Nanobody substitutions against the regulatory protein Spx

The target is the regulatory protein Spx from Lentilactobacillus: MKVNLLSTPSCTSCRKAKQWLIDHNVEFVERNIFANPLSEQELKQIFMLSEGGTDDVISTRSFVFDQCKDKMSSMTISQVISLLAIHPELIRRPILMDSKRIEFGFNEDEIRCFLPRVTRKCELEQMVREAL

The starting nanobody, numbered sequentially along its chain, is: QVQLQESGGGLVQAGGSLRLSCAASGTSRRFFVMGWYRQAPGKERELVAGILRDGDATYADSVKSRFTISRDNAKNTVYLQMNSLKPEDTAVYYCAAALGRGRGGAYWGQGTQVTVSS

The predicted pose of the binder on its target:
């Protein structure tokens, strides 16, 4: 199952995520979400996979966020989705996802979930012992 | 300040079951890894089970198939279901959690006693 890399131009974390996928021989399809915006249906899927909802999906670093942040606290999820469909700069990047899982931003520990199961199992006990 | 609090320990007969819980407080961040260590009298502390945020889990050979680790990321809580308990499982069980891979970044609970009588 191929990984979808949702990215934008001039995104350093997106470039790092792409290189990581290449370096680990993970099959992926890249999508520039400014050039090919996410539909409301696609955004609904992203929210369904997200554990943190708006806290995961929304970038607080854009000028558009500064303009609408006071109002966003009172918005429904449907209203947020409509806003993100119009303003893709509000979407946190990169997003790595497949049919089962999603990760926001570039964090090597978090995105390892897209590695093959064999690789994950080989590293698991050592990772746990090193962290704990 | 981050604190880990274990619960669910106690005295149980061999063949019985216990469920340990460990709740984290003092942070809204999800831990990268949570797990359980145990230390029996006169022995070195040993890893019992660990679980990553994505649910991947590892177990010590001595507890495989009998113990199950799980976590609730929304509650920052990790669980250890202990079935088919043996006297050899008698130990103080410690919860541990870390935000990332770095050594020395782990938080530890105070421990909960599990005693399995024959």
């Amino acid at each position: 199952m191929k990984v979808n890399l949702l990215s934008t131009p001039s995104c350093t974390s997106c470039r790092k995520a792409k290189q990581w996928l290449i370096d680990h021989n993970v099959e992926f399809v890249e999508r520039n979400i400014f050039a090919n915006p996410l539909s409301e249906q696609e955004l609904k899927q992203i929210f369904m996979l997200s554990e943190g909802g708006t806290d995961d999906v929304i970038s607080t670093r854009s000028f558009v966020f500064d303009q609408c942040k006071d109002k966003m606290s009172s918005m429904t999820i449907s209203q947020v989705i409509s806003l993100l469909a119009i303003h893709p700069e509000l979407i946190r990047r990169p997003i790595l996802m497949d049919s089962k899982r999603i990760e926001f931003g570039f964090n090597e520990d978090e995105i390892r979930c897209f590695l093959p199961r064999v690789t994950r199992k080989c590293e698991l006990e050592q990772m746990v012992r090193e962290a704990l | 300040q981050v604190q880990l609090q274990e619960s669910g320990g106690g005295l149980v007969q061999a063949g019985g079951s216990l469920r340990l819980s460990c709740a984290a407080s003092g942070t809204s961040r999800r831990f990268f890894v949570m797990g359980w260590y145990r230390q029996a009298p006169g022995k070195e502390r040993e890893l019992v089970a660990g679980i990553l945020r994505d649910g991947d889990a590892t177990y010590a050979d001595s507890v495989k198939s009998r113990f199950t680790i799980s976590r609730d990321n929304a509650k920052n809580t990790v669980y250890l279901q202990m079935n088919s308990l043996k006297p050899e499982d008698t130990a103080v069980y410690y919860c541990a959690a870390a935000l990332g891979r770095g050594r020395g970044g782990a938080y530890w609970g105070q421990g909960t006693q599990v005693t399995v009588s024959s």

All structures and binding outcomes here are computed predictions, not measurements.

What do p.Gly50Leu and p.Asp54Thr do in CDR2 of the starting nanobody?

Result: The pair comes out behind in the prediction. One substitution adds a hydrophobic side chain and the other removes a negative charge, but neither design has a reliable placement on Spx, so contacts cannot explain the difference. The starting sequence remains the baseline, the best design so far.

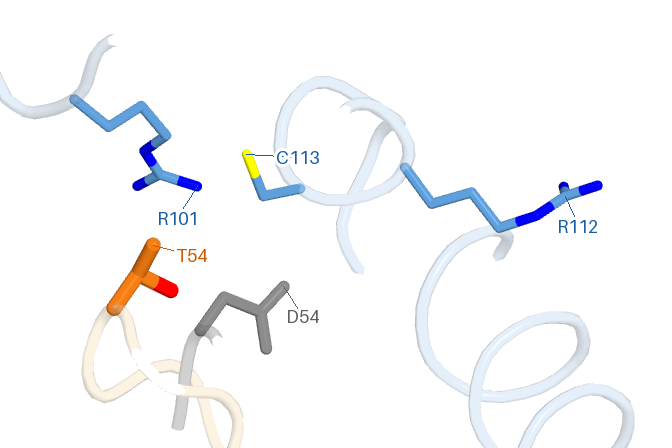
Close-up of p.Asp54Thr, with the old side chain in gray, the new one in orange, and Spx Arg101, Arg112 and Cys113 in blue. Each close-up shows one of several predicted models, with close polar atoms joined by dashes; some don't hold up in repeat predictions, and the text doesn't count them.

How does the nanobody fare with p.Gly35Tyr in CDR1 and p.Ala98Thr in CDR3?

Result: It ranks lower. Both substitutions enlarge a small residue, but the binding position is still uncertain and no particular clash can be blamed. Neither is kept.

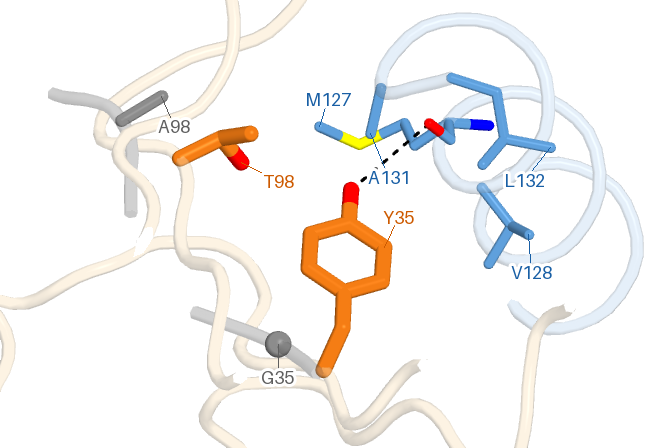
Close-up of p.Gly35Tyr and p.Ala98Thr with Spx Met127, Val128, Ala131 and Leu132.

What happens with p.Gly102Phe and p.Arg103Met, side by side in CDR3?

Result: This pair is predicted to be helpful and enters the baseline. The nanobody now settles into a definite position, although its Phe102 has no consistent partner and its Met103 only grazes Spx Asn107. So little contact does not account for the gain. Replacing a flexible glycine or removing a charge may change how the loop sits.

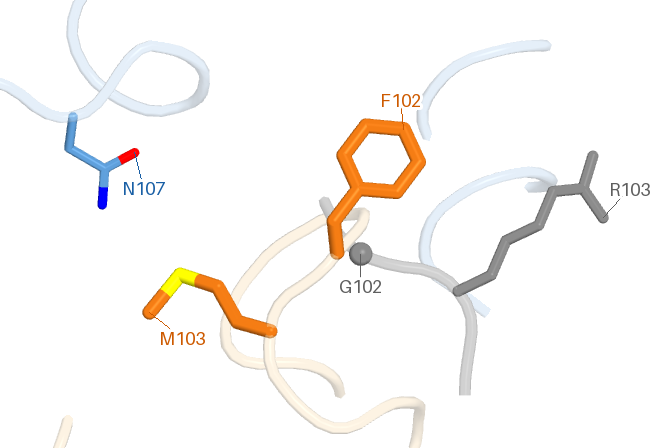
Close-up of p.Arg103Met and p.Gly102Phe with Spx Asn107, the old binder superimposed on the new pose.

What about p.Phe32Asp in CDR1 together with p.Ala57Pro in CDR2?

Result: The variant falls far behind in the prediction and is dropped. In the baseline, Phe32 rests against Spx Asp109 and Met127, while Ala57 just brushes Spx Leu124. The variant has no dependable pose. Aspartate would bring a negative charge near the target's Asp109, and proline restricts the backbone, so either could be responsible.

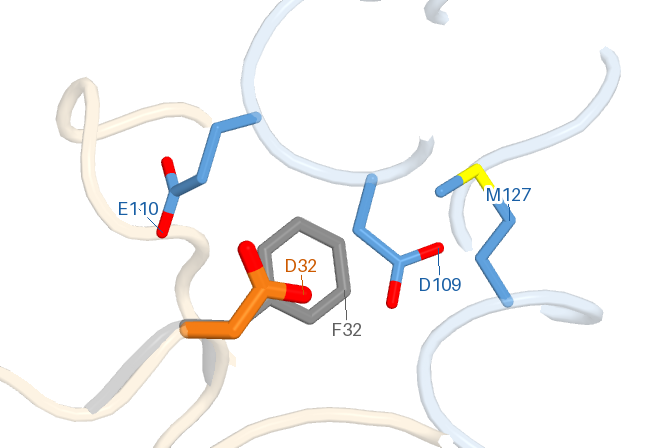
Close-up of p.Phe32Asp with Spx Asp109, Glu110 and Met127, the variant superimposed on the earlier design's pose.

How do p.Phe32Tyr in CDR1 and p.Arg53Lys in CDR2 compare with the baseline?

Result: They rank lower and are set aside. The nanobody's Phe32 lies against Spx Asp109 and Met127, and its Arg53 forms salt bridges with Spx Glu103 and Glu110. The substitutions preserve the ring and the charge, yet the placement becomes uncertain. The added hydroxyl or lysine's different reach may fit less well.

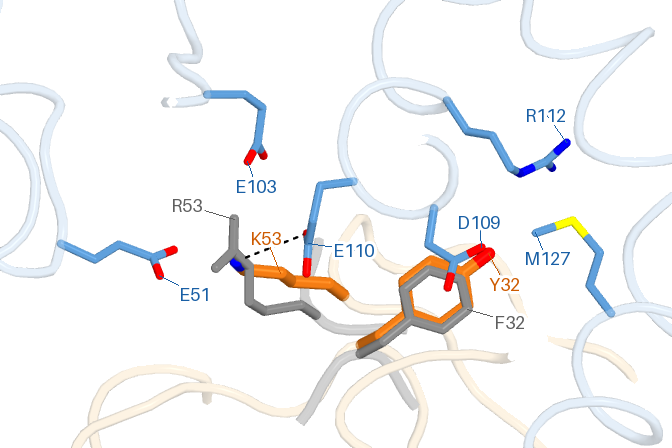
Close-up of p.Phe32Tyr and p.Arg53Lys with Spx Glu51, Glu103, Asp109, Glu110, Arg112 and Met127.

What follows from p.Leu52Ala and p.Arg53Leu in CDR2?

Result: The pair is expected to hurt badly, and the baseline stands. The nanobody's Leu52 has a hydrophobic contact with Spx Leu124, which alanine is probably too short to maintain. Leucine at 53 offers no polar group to the glutamates that arginine engages. No reliable pose remains, and the effects cannot be separated.

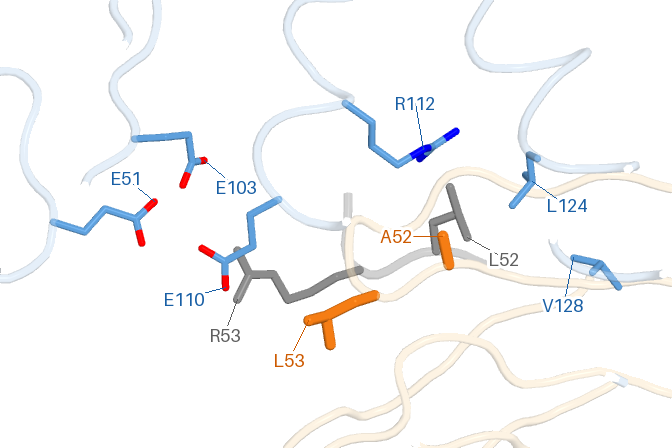
Close-up of p.Arg53Leu and p.Leu52Ala with Spx Glu51, Glu103, Glu110, Arg112, Leu124 and Val128.

What is the effect of p.Asp54Phe and p.Thr58Tyr, also in CDR2?

Result: The variant comes out far ahead in the prediction and becomes the baseline. Where Asp54 hardly reaches Spx Cys113, Phe54 sits against both Cys113 and Arg101 of the target. Thr58 contacts Spx Leu124, Glu125 and Val128. Tyr58 gives up Val128 but keeps the others and adds a hydrogen bond to Glu125. Broad rings plausibly cover this surface better, though the credit belongs to the pair.

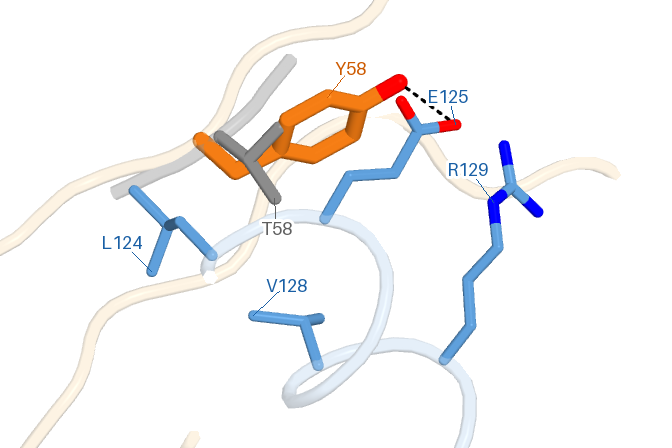
Close-up of p.Thr58Tyr with Spx Leu124, Glu125, Val128 and Arg129.

What does p.Arg29Ser in CDR1 do on its own?

Result: It ranks far lower, so Arg29 stays. Neither side chain makes lasting contact with Spx, and the only change is that the nanobody's Phe54 gains contact with Spx Glu103. The contacts do not explain the loss. Arg29 might support the loop's shape or attract the acidic surface from a distance.

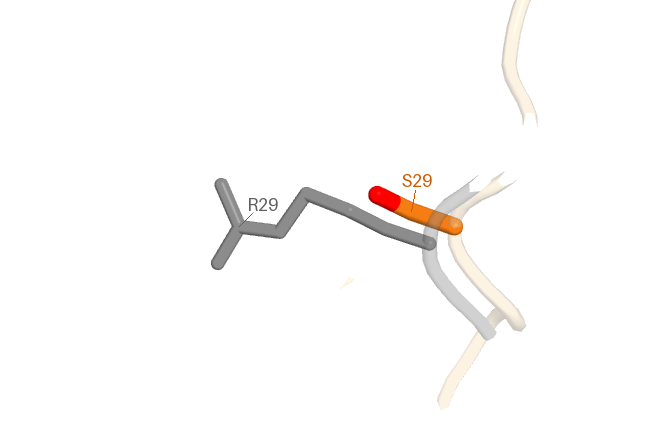
Close-up of p.Arg29Ser, with no Spx residue near enough to be drawn.

How does CDR2 take p.Arg53Ile with p.Asp56Asn?

Result: The combination is predicted to be very harmful and is discarded. In the current baseline, Arg53 forms salt bridges with Spx Glu51, Glu103 and Glu110. Asp56 pairs with Spx Arg120 and leans on Spx Leu124. The substitutions remove the charges behind those salt bridges, and the variant cannot be placed with confidence. The cost of Asn56 alone is unknown.

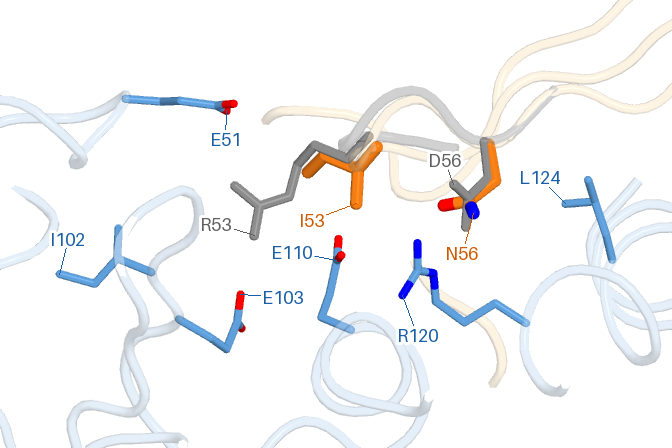
Close-up of p.Arg53Ile and p.Asp56Asn with Spx Glu51, Ile102, Glu103, Glu110, Arg120 and Leu124, the variant superimposed on the earlier design's pose.

What happens when CDR2 carries p.Phe54Val and p.Tyr58Phe?

Result: The design comes out behind in the prediction, leaving the baseline unchanged. Val54 keeps the contact with Spx Cys113 but loses Spx Arg101. Phe58 still lies against Spx Leu124 and Glu125 but lacks the hydroxyl for the hydrogen bond. The shorter reach, the missing bond or both could explain the decline.

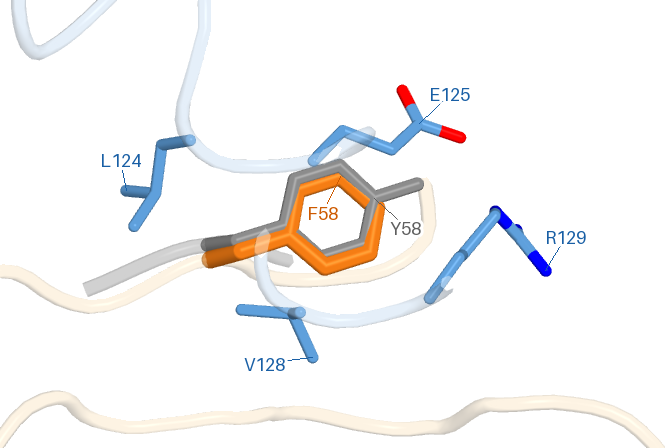
Close-up of p.Tyr58Phe with Spx Leu124, Glu125, Val128 and Arg129.

What about p.Ala96Glu at the base of CDR3?

Result: It is expected to hurt a great deal and is not kept. Alanine and glutamate both contact Spx Leu132, so a lost contact is not the cause. More likely, a larger, charged side chain is costly to accommodate beside that hydrophobic residue.

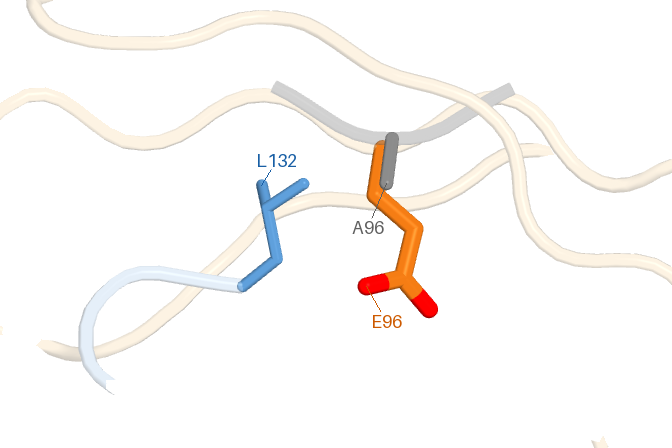
Close-up of p.Ala96Glu with Spx Leu132.

How do p.Phe54Ser in CDR2 and p.Gly100Arg in CDR3 fare together?

Result: They rank far below the baseline and are dropped. Ser54 loses Spx Arg101 and only skims Spx Cys113. Gly100 lightly touches Spx Asp109 and Ala131, whereas Arg100 brushes only Ala131. Next to it, the nanobody's own Arg101 loses its backbone hydrogen bond to Asp109 and its contact with Ala131, and moves away from the similarly charged Spx Arg112. New contacts, from Val33 to Spx Ala131 and from Phe102 to Spx Glu130, apparently fail to offset the lost ring and the shifted CDR3.

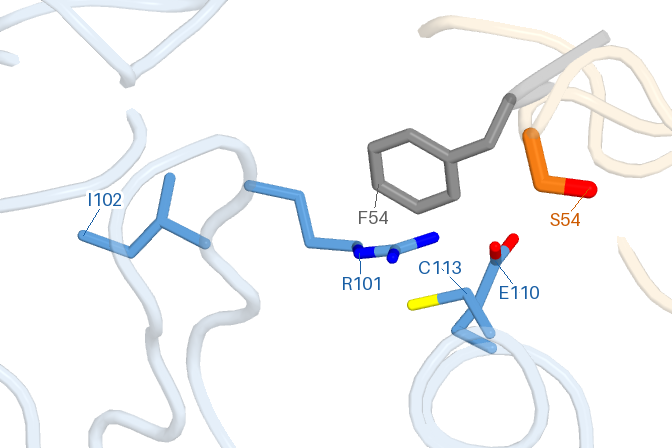
Close-up of p.Phe54Ser with Spx Arg101, Ile102, Glu110 and Cys113.

What do p.Arg53Lys and p.Phe54Asp do in CDR2?

Result: This variant lands far behind in the prediction and is not adopted. Lys53 keeps the salt bridge to Spx Glu110 but not those to Glu51 and Glu103. Asp54 loses Spx Arg101 and scarcely meets Spx Cys113. Elsewhere, the nanobody's Phe32 leaves Spx Glu110 and its Asn73 loses a hydrogen bond to Spx Glu51, while Val33 gains Spx Ala131. Every replacement of Phe54 has accompanied a decline, which suggests that the ring matters, though each came with another substitution.

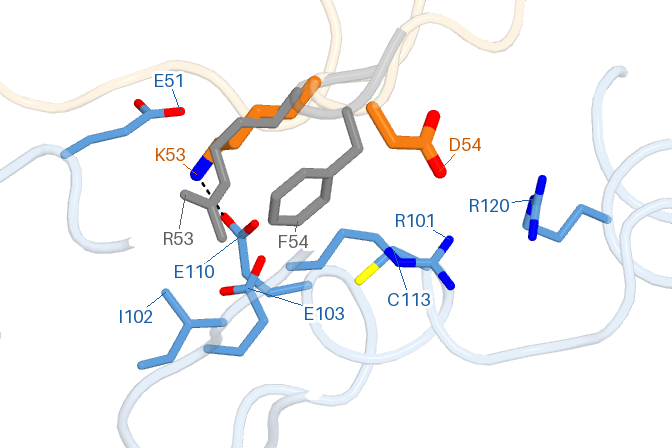
Close-up of p.Arg53Lys and p.Phe54Asp with Spx Glu51, Arg101, Ile102, Glu103, Glu110, Cys113 and Arg120.

What comes of p.Ala96Val and p.Arg101Tyr in CDR3?

Result: The pair is predicted to be strongly harmful, so the baseline holds. Val96 touches Spx Leu132, as alanine does. Tyr101 retains arginine's backbone hydrogen bond to Spx Asp109 and its contacts with Spx Met127, Glu130 and Ala131. However, the salt bridges to Asp109 and Glu130 give way to a hydrogen bond with Glu130. Losing that charge pairing may outweigh any relief from repulsion by Spx Arg112, or valine may crowd position 96.

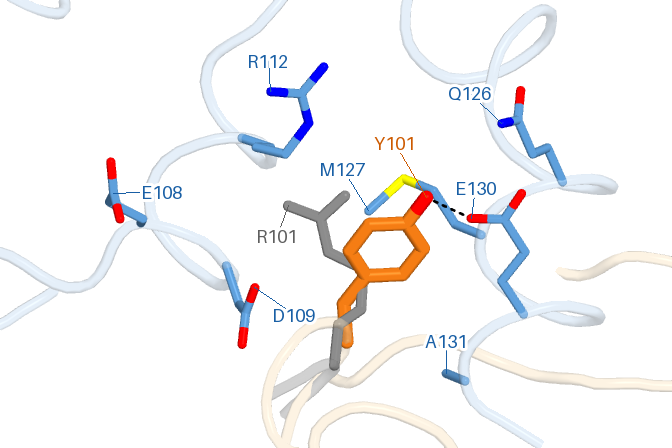
Close-up of p.Arg101Tyr with Spx Glu108, Asp109, Arg112, Gln126, Met127, Glu130 and Ala131.

What does p.Arg53Ile in CDR2 do by itself?

Result: It ranks far lower and is discarded. The salt bridges to Spx Glu51, Glu103 and Glu110 go with the arginine, and no dependable pose is left. Isoleucine is thus enough to cause a large predicted loss without Asn56. A branched, nonpolar side chain probably sits poorly among these carboxylates.

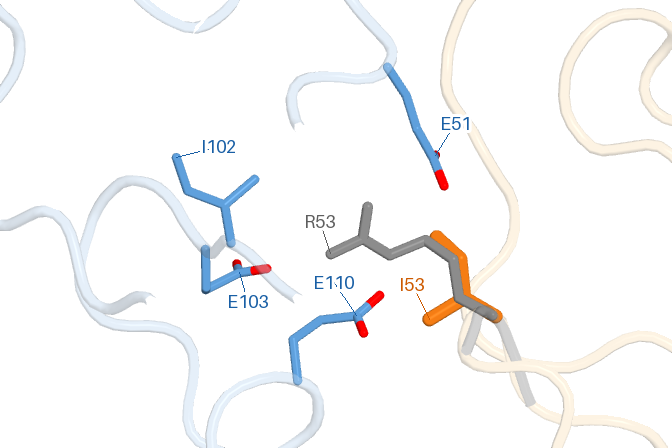
Close-up of p.Arg53Ile with Spx Glu51, Ile102, Glu103 and Glu110, the variant superimposed on the earlier design's pose.

And what does p.Arg53Ser do at the same position?

Result: It comes out ahead in the prediction and joins the baseline. Ser53 replaces arginine's salt bridges with a hydrogen bond to Spx Glu110. Meanwhile the nanobody's Arg30 gives up a salt bridge to its own Asp56, along with its packing against Spx Glu51, and forms salt bridges with Spx Glu103 and Glu110. Val33 gains Spx Ala131 and Phe32 loses Spx Glu110. The likely explanation is that serine stays polar while leaving room for Arg30 to supply the charge, which bulkier isoleucine, leucine and lysine may not allow.

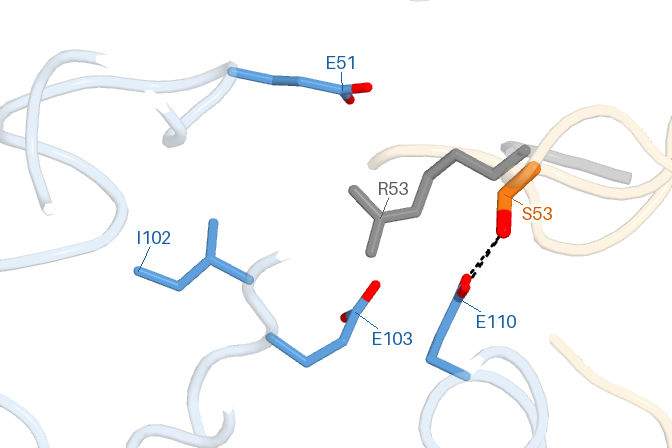
Close-up of p.Arg53Ser with Spx Glu51, Ile102, Glu103 and Glu110.

This is the best design overall. It carries p.Arg53Ser, p.Asp54Phe, p.Thr58Tyr, p.Gly102Phe and p.Arg103Met, ranks far above the start, and has a confidently predicted interface.

Its sequence is: QVQLQESGGGLVQAGGSLRLSCAASGTSRRFFVMGWYRQAPGKERELVAGILSFGDAYYADSVKSRFTISRDNAKNTVYLQMNSLKPEDTAVYYCAAALGRFMGGAYWGQGTQVTVSS

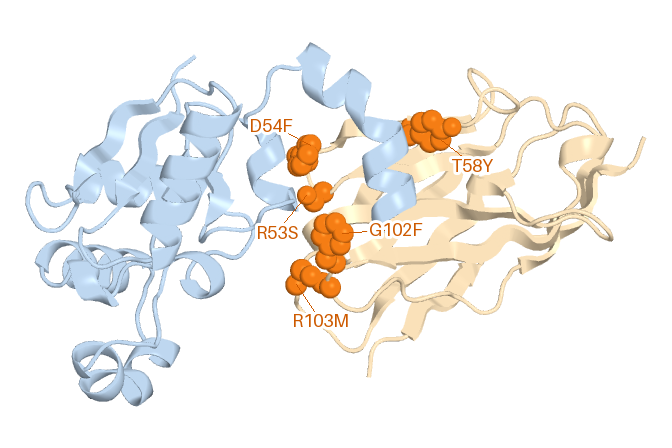
The whole final complex, with Spx in pale blue, the nanobody in pale orange and the side chains that differ from the start as orange spheres.

Against Spx, the predictions favor a binder whose charges complement the surface. The nanobody's Arg30 serves the target's Glu51, Glu103 and Glu110, supported by a small, polar Ser53 and by Asn73 in the framework. Its Arg101 pairs with Spx Asp109 and Glu130, and its Asp56 with Spx Arg120.

They also favor aromatic and hydrophobic packing along the target's C-terminal helices. In the final model, Phe54 lies against Spx Arg112, Cys113 and Arg120, and Phe32 against Spx Asp109 and Met127. Leu52 and Tyr58 cover Spx Leu124, with the tyrosine also hydrogen bonding to Spx Glu125. The nanobody's Val33, Tyr37, Leu47, Ala96, Ala98 and Ala106 between them contact the target's Val128, Arg129, Ala131 and Leu132.

The clearest things to avoid, each predicted to be very harmful alone, are isoleucine at nanobody position 53, glutamate at 96, and serine in place of Arg29 despite its lack of contacts. With less certainty, since the evidence comes from paired substitutions, the predictions favor keeping Phe32, Leu52, Phe54, Tyr58, Gly100 and Arg101, as well as the Phe102 and Met103 with which a definite pose first appears.